How does a small protein grip a surface that is part oil and part charge? The target here, an SLH domain-containing protein from unclassified Bacillota, offered helices lined with nonpolar side chains, bordered by loops, arginines and a histidine. A partner had to cover the greasy parts while leaving the polar groups access to water or to hydrogen bonds. All the structures and binding effects that follow were inferred by computation, and none was observed in an experiment.

The target sequence: MNAPVSRAEFVHILYGSMPADRYTARNSVSDNAIPDVKTGDAYAAEIYAFYRAGILTGSDQSGTFRPASSIQRCEVAAILVRMFTEAERVSITLN

The starting binder: ESLEELAKKVEGESSEDLKELLADLILDSFELPDDGEDAEEMYRKAREAAVEYFKGVDDLGEVIRSIVKSVESVGNPELEDIVADLLRSLLN

Co-folded model of the target and the binder:
Amino acid sequence: MNAPVSRAEFVHILYGSMPADRYTARNSVSDNAIPDVKTGDAYAAEIYAFYRAGILTGSDQSGTFRPASSIQRCEVAAILVRMFTEAERVSITLN
Amino acid sequence: ESLEELAKKVEGESSEDLKELLADLILDSFELPDDGEDAEEMYRKAREAAVEYFKGVDDLGEVIRSIVKSVESVGNPELEDIVADLLRSLLN
């Protein structure tokens, strides 16, 4: 299979680019609140850490992530800006 | 040669080359789909943010090792080949 890197796989790789203490939680995102990412799913802890840190916000009002889809280059660029520029991180709430 | 052995070899390179390699790896090397008309400014902003962050990192080797470990845990052979080729290009 020649599939590009999935969105979940890319989050896993990016998560490793900084020490974990750079992902300070700022958002209230309940366990299982991301509609298509449940605790125990592949890379779920890192995906939730990014939502809680304000690095990810999802593709819709419900916070849908689509972990198995291909990630787009513009999405990676937005994630990197937020990862490396704390002032760019976003406030959301998912319940 | 394993990704871990390649990572150790590149740790001896200049930190400027390593920062550029890391930014290139993330933004350009994975052949990501490009869906935005006005995305070039965003890509440039992201690259600059990454390089600026890495200027402040004391141990870029640890960053490389952490990324390599994450890539290996994914287990995607095409991704592993891309990363290996990028690391080799820095060495020759």

Residues from the binder's second through fifth helices, and from the loop after the second, met the target. Each mutant was compared with the parent sequence, meaning the leading design at that moment.

## Mutant 1: A50T

A50T was predicted to boost binding. In the binder's third helix, alanine had rested against the target's F84, and threonine kept that contact. Its extra bulk may have fitted the ring more snugly. Farther away, binder N76 gained a hydrogen bond to the backbone of target P4. This mutant became the parent sequence.

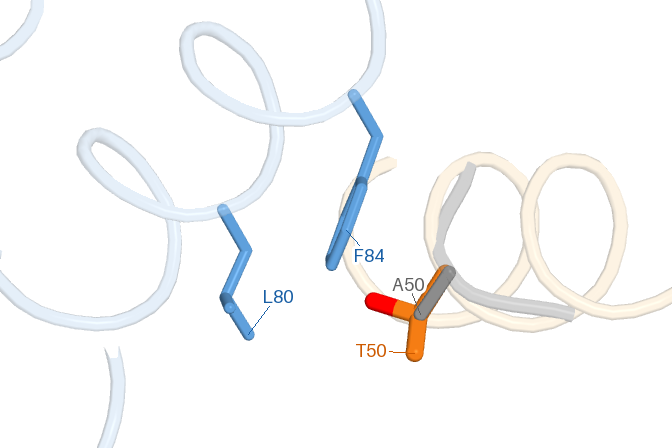
A50T beside target L80 and F84, with the old side chain in gray, the new one in orange and target residues in blue. Throughout, dashed lines are the polar contacts of just the one model drawn; the discussion ignores those that don't recur across predictions.

## Mutant 2: Y43W

Y43W was predicted to be tolerated, with no real gain, so the parent sequence stood. Also in the third helix, the tyrosine had covered target R73, C74 and A77. Tryptophan exchanged C74 for V76, while binder D28 lost its salt bridge to target R73. The patch apparently had room for a larger ring without rewarding it.

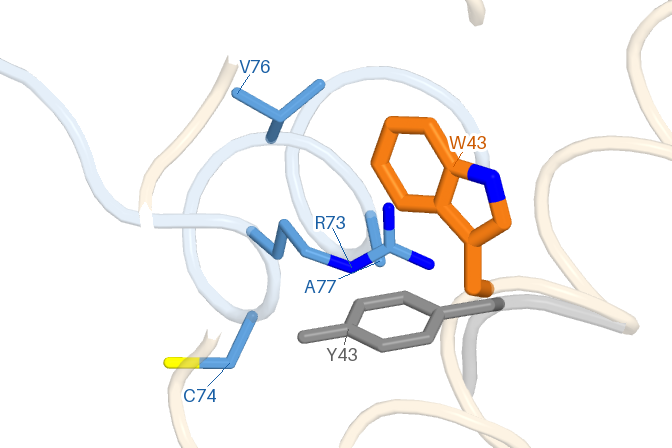
Y43W with target R73, C74, V76 and A77.

## Mutant 3: S73D

Predicted binding was essentially unchanged by S73D. Serine in the binder's fourth helix had formed a hydrogen bond with target H12, and aspartate did the same. Either oxygen-bearing side chain seemed able to satisfy the histidine, and the substitution was not retained.

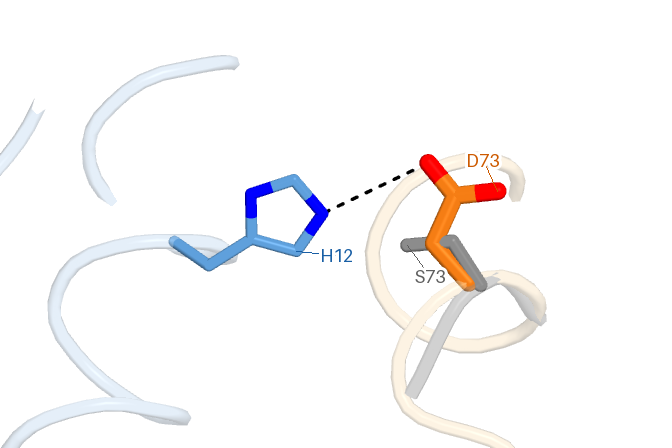
S73D with target H12.

## Mutant 4: P33E and I67V

Together, P33E and I67V were predicted to be severely damaging. The binder's loop proline had nestled against target I71 and Q72. Glutamate lost that fit, though the backbone hydrogen bond to target R73 survived. In the fourth helix, valine still reached target S17, as isoleucine had. A more flexible loop was a plausible cause, but the substitutions were never separated, and both were dropped.

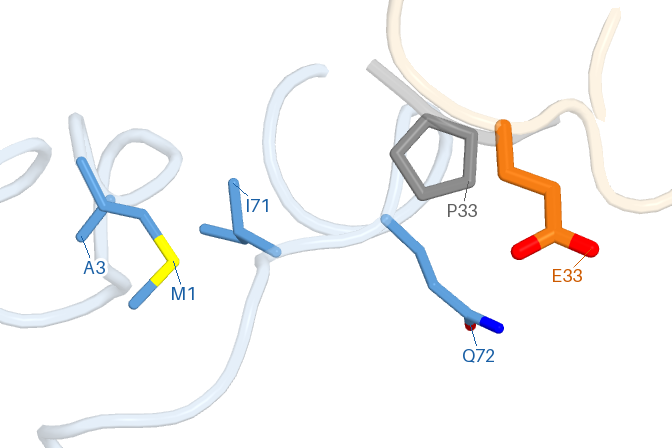
P33E with target M1, A3, I71 and Q72.

## Mutant 5: S70D

S70D was predicted to diminish binding and was discarded. The binder's serine lay in the fourth helix against target H12 and I13, and aspartate kept the same neighbors. A carboxylate is costly to strip of water, which may have made it a poor match for the nonpolar isoleucine.

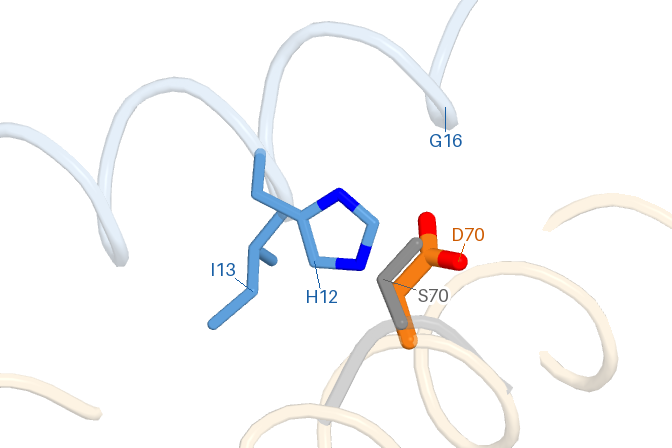
S70D with target H12, I13 and G16.

## Mutant 6: V71K and N76L

The pairing of V71K with N76L was predicted to diminish binding sharply. In the parent sequence, the fourth-helix valine touched target I13, and the loop asparagine bonded to the backbone of target P4. The mutant could not be placed reliably on the target, so its contacts were unknown. Lysine brought charge to a greasy spot and leucine lacked a hydrogen-bonding side chain. Either could have mattered, and neither was kept.

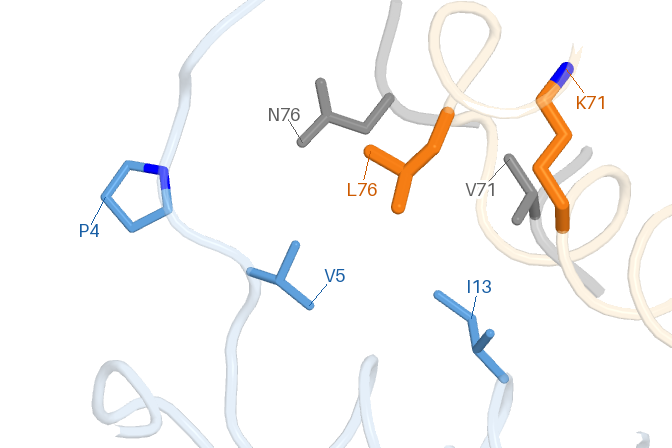
V71K and N76L with target P4, V5 and I13.

## Mutant 7: S70Y

A large loss of binding was predicted for S70Y, which was set aside. Tyrosine kept the serine's contact with target I13 but lost H12. Distant contacts went too, including that of binder I26 with target L80, suggesting that the ring had shifted the whole binder. Taken with the aspartate result, this pointed to a tight space suited to a small, neutral side chain.

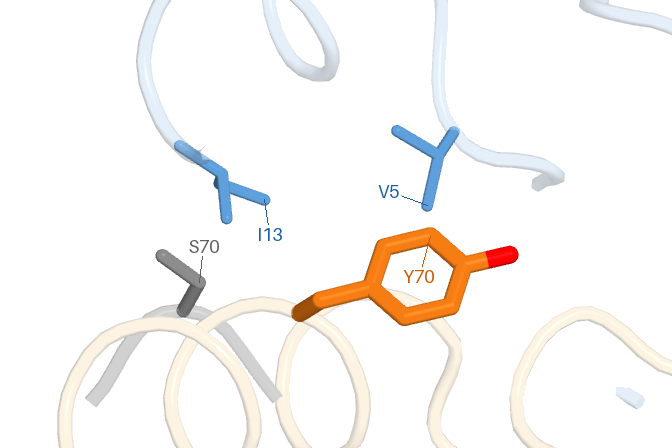
S70Y with target V5 and I13, the old binder overlaid on the new pose.

## Mutant 8: L32K and N76D

L32K with N76D was predicted to be damaging, and the parent sequence stayed in place. The binder's loop leucine had lain among target F10, R73 and V76. Lysine retained only R73, bringing positive charge close to positive charge. Aspartate, meanwhile, merely grazed target P4, where asparagine had made a hydrogen bond. Repulsion and the missing bond were both credible explanations.

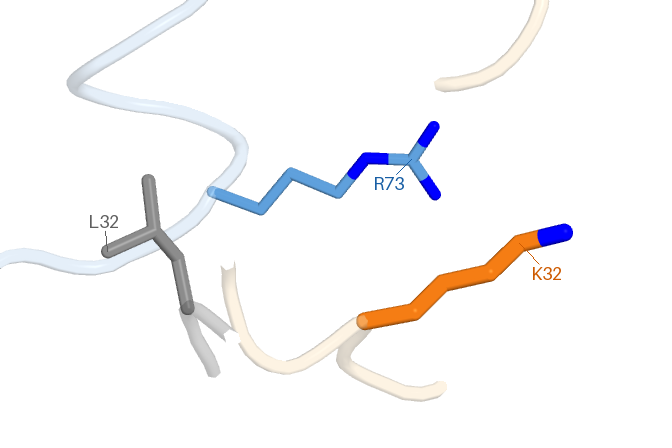
L32K with target R73, the old binder overlaid on the new pose.

## Mutant 9: F30N

On its own, F30N was predicted to be highly damaging. In the parent sequence, this binder loop residue pressed its ring against target V5 and F10. Asparagine found no lasting partner, and nearby binder P33 lost touch with target I71. The ring had probably served as a hydrophobic anchor that a short amide could not replace. Phenylalanine stayed.

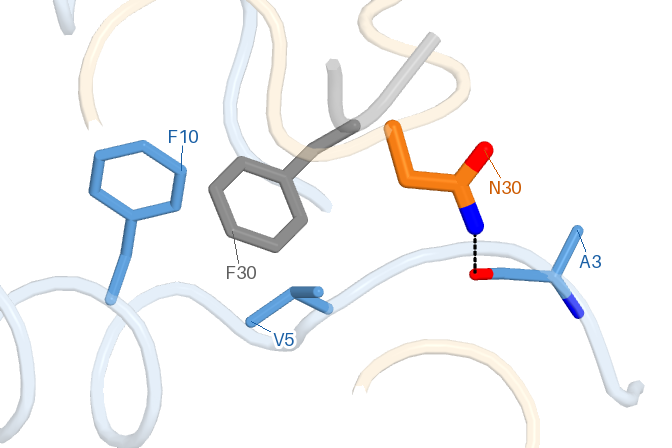
F30N with target A3, V5 and F10.

## Mutant 10: Y53E

Y53E was predicted to diminish binding greatly and went no further. From the binder's third helix, tyrosine had spanned target M18, R22 and F84. Glutamate formed a salt bridge with R22 and still touched F84, but gave up M18. The new ion pair apparently could not repay the loss of a broad aromatic surface.

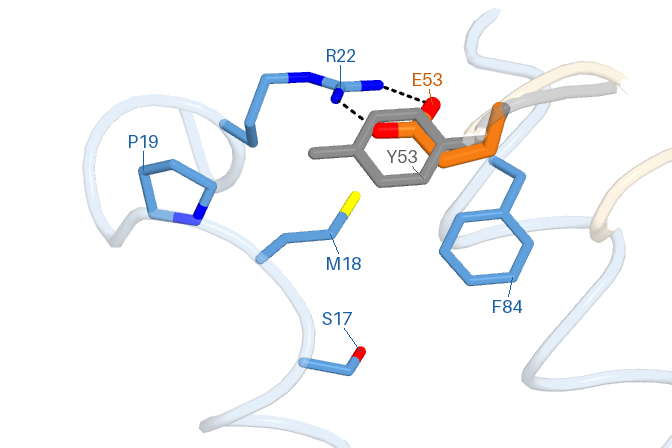
Y53E with target S17, M18, P19, R22 and F84.

## Mutant 11: A49S and V63M

For A49S combined with V63M, the prediction was a steep fall in binding. The third-helix alanine had only brushed target V81, F84 and T85, whereas serine made a hydrogen bond to T85. Methionine, in the fourth helix, preserved the valine's contact with target S17. Binder I26 lost target L14 and L80, but the local contacts did not explain so large a penalty. Neither substitution was adopted.

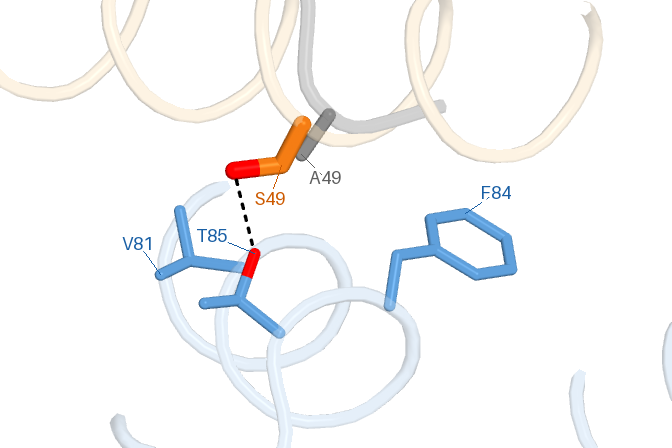
A49S with target V81, F84 and T85.

## Mutant 12: Y43E and F54M

Y43E and F54M were jointly predicted to diminish binding, and both were left behind. Glutamate made a salt bridge to target R73 but surrendered the tyrosine's contacts with C74 and A77. Farther along the third helix, phenylalanine had skimmed target S17 and F84, and methionine skimmed only F84. Lost nonpolar coverage may have outweighed the charge pairing, though the methionine's share was unknown.

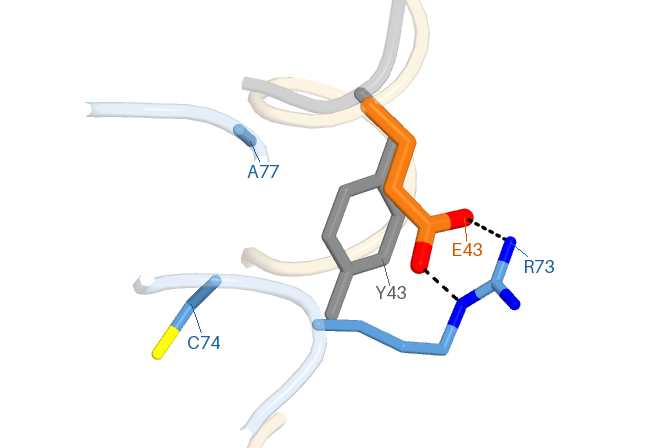
Y43E with target R73, C74 and A77.

## Mutant 13: Y43L

With Y43L, the prediction was of a tolerated substitution, too similar in effect to displace the parent sequence. Leucine held on to target R73 and A77 while releasing C74. An aromatic ring therefore seemed dispensable at this binder position, where an aliphatic side chain served about as well.

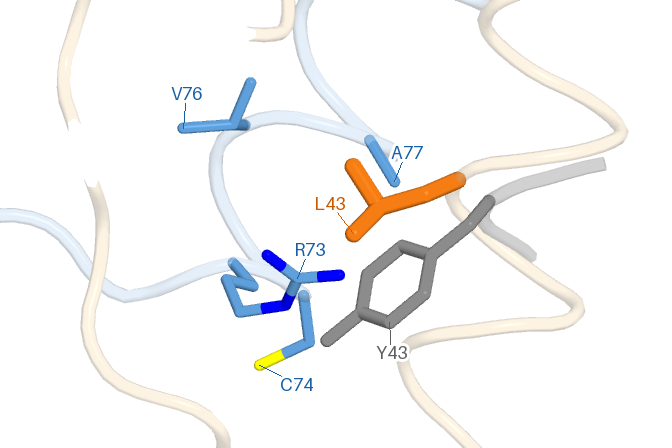
Y43L with target R73, C74, V76 and A77.

## Mutant 14: E40D and Y43M

E40D together with Y43M was predicted to be advantageous. In the binder's third helix, glutamate had lacked a consistent partner, but the shorter aspartate formed a salt bridge with target R73. Methionine lay along target R73, V76 and A77, trading the tyrosine's C74 contact for V76.

The binder's loop also rearranged: S29 gained a backbone hydrogen bond with target A3, and F30 reached target I13, while D28 and P33 lost their bonds to target R73. Meeting the arginine's charge while covering its nonpolar surroundings may have helped, although neither substitution was tested alone. This pair joined A50T in the new parent sequence.

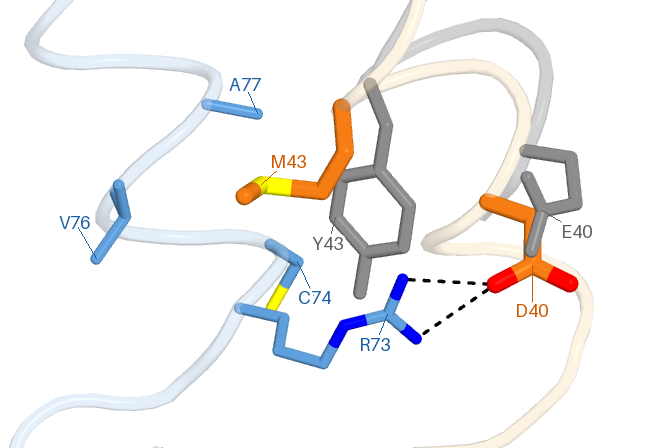
E40D and Y43M with target R73, C74, V76 and A77.

## Mutant 15: A39P and M43D

Combining A39P with M43D was predicted to be damaging, so neither was carried forward. Alanine had sat against target R73, which proline scarcely reached. Aspartate formed a salt bridge with that arginine, but the methionine's contacts with target V76 and A77 vanished, as did the bridge from binder D40. The acids may have competed for the arginine, or proline may have disturbed the third helix.

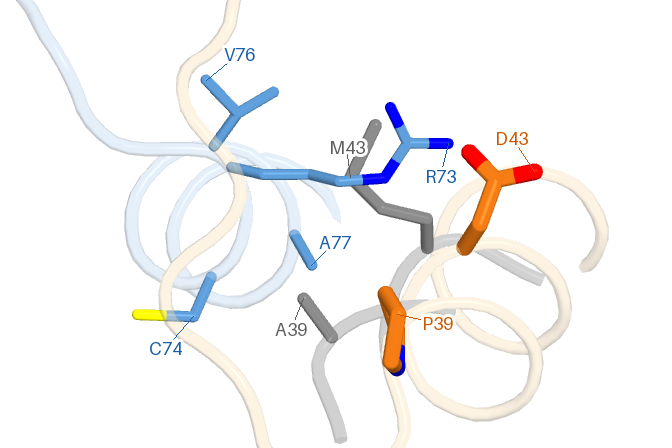
A39P and M43D with target R73, C74, V76 and A77.

## Mutant 16: F30P and Y53F

F30P plus Y53F was predicted to diminish binding drastically, and the pair was rejected. Proline abandoned the contacts of binder F30 with target V5, F10 and I13, and came only faintly near R73. At binder position 53, removing the hydroxyl preserved contact with target M18 and F84 but lost R22. This mutant alone could not apportion the effect.

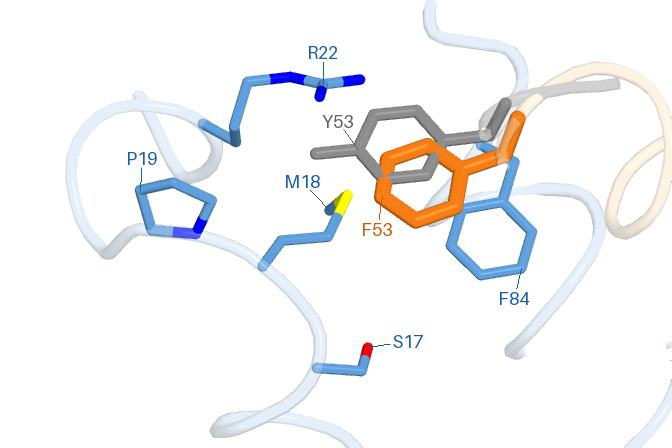
Y53F with target S17, M18, P19, R22 and F84.

## Mutant 17: F30P

F30P alone was predicted to be severely damaging, and it was not kept. The ring's contacts with target V5, F10 and I13 disappeared, with nothing stable in their place. Binder S29 and E31 also lost their backbone hydrogen bonds to target A3. As with asparagine, losing the hydrophobic anchor was the likely cause. Proline was thus enough to account for the previous mutant's large decline, leaving the effect of Y53F unresolved.

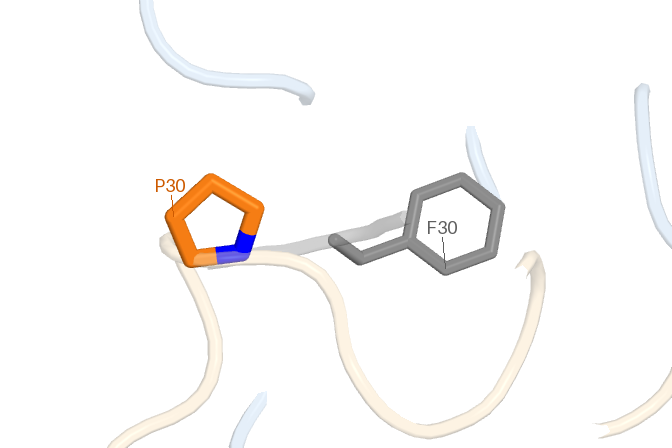
F30P, with the old binder overlaid on the new pose and no target residue close enough to draw.

## Mutant 18: D17K

D17K was predicted to be neutral for binding, and the parent sequence was retained. Neither aspartate nor lysine at this position in the binder's second helix made persistent contact with the target, which probably explained why reversing the charge mattered so little.

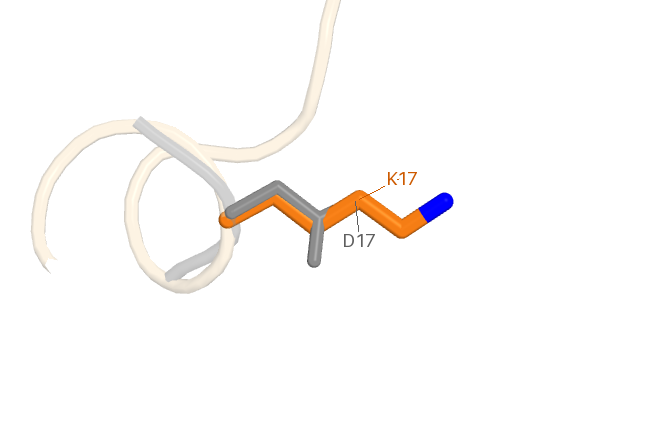
D17K, with no target residue near enough to be shown.

## The design as a whole

The best design was mutant 14, carrying A50T, E40D and Y43M. It was predicted to bind far better than the starting binder, and its interface was modelled with confidence.

Its sequence: ESLEELAKKVEGESSEDLKELLADLILDSFELPDDGEDADEMMRKAREATVEYFKGVDDLGEVIRSIVKSVESVGNPELEDIVADLLRSLLN

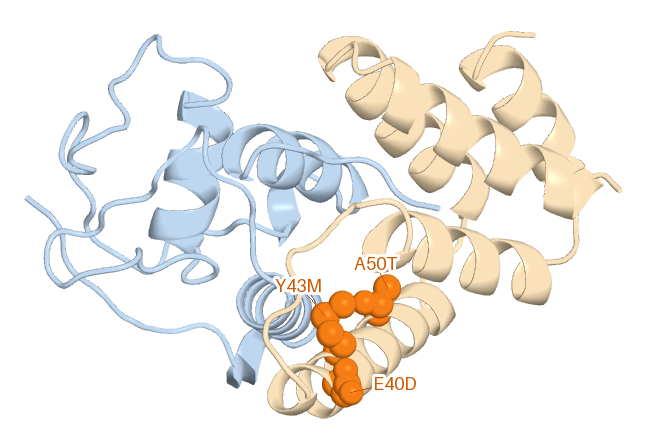
The final complex, with the target in pale blue, the binder in pale orange and the side chains that differ from the start as orange spheres.

What, then, did this target want? The predictions favored aromatic anchors at binder F30, against target V5, F10 and I13, and at binder Y53, across target M18, R22 and F84. Beside that same F84, they preferred threonine to alanine at binder position 50. Around target R73, they favored a sizable uncharged residue at binder position 43 with an acid nearby, the best combination being M43 and D40. Binder position 70 was best kept small and neutral, while position 73 accepted serine or aspartate opposite target H12.

With less certainty, because they were changed only in pairs, the predictions supported keeping the binder's nonpolar L32, P33 and V71 and its hydrogen-bonding N76. They argued against removing the ring at binder position 30, putting bulk or negative charge at position 70, and probably placing lysine beside target R73. Wherever a substitution gave up nonpolar contact to gain a salt bridge, the mutant was predicted to bind more weakly, so the favored approach was to keep the greasy surface covered and supply charge from beside it.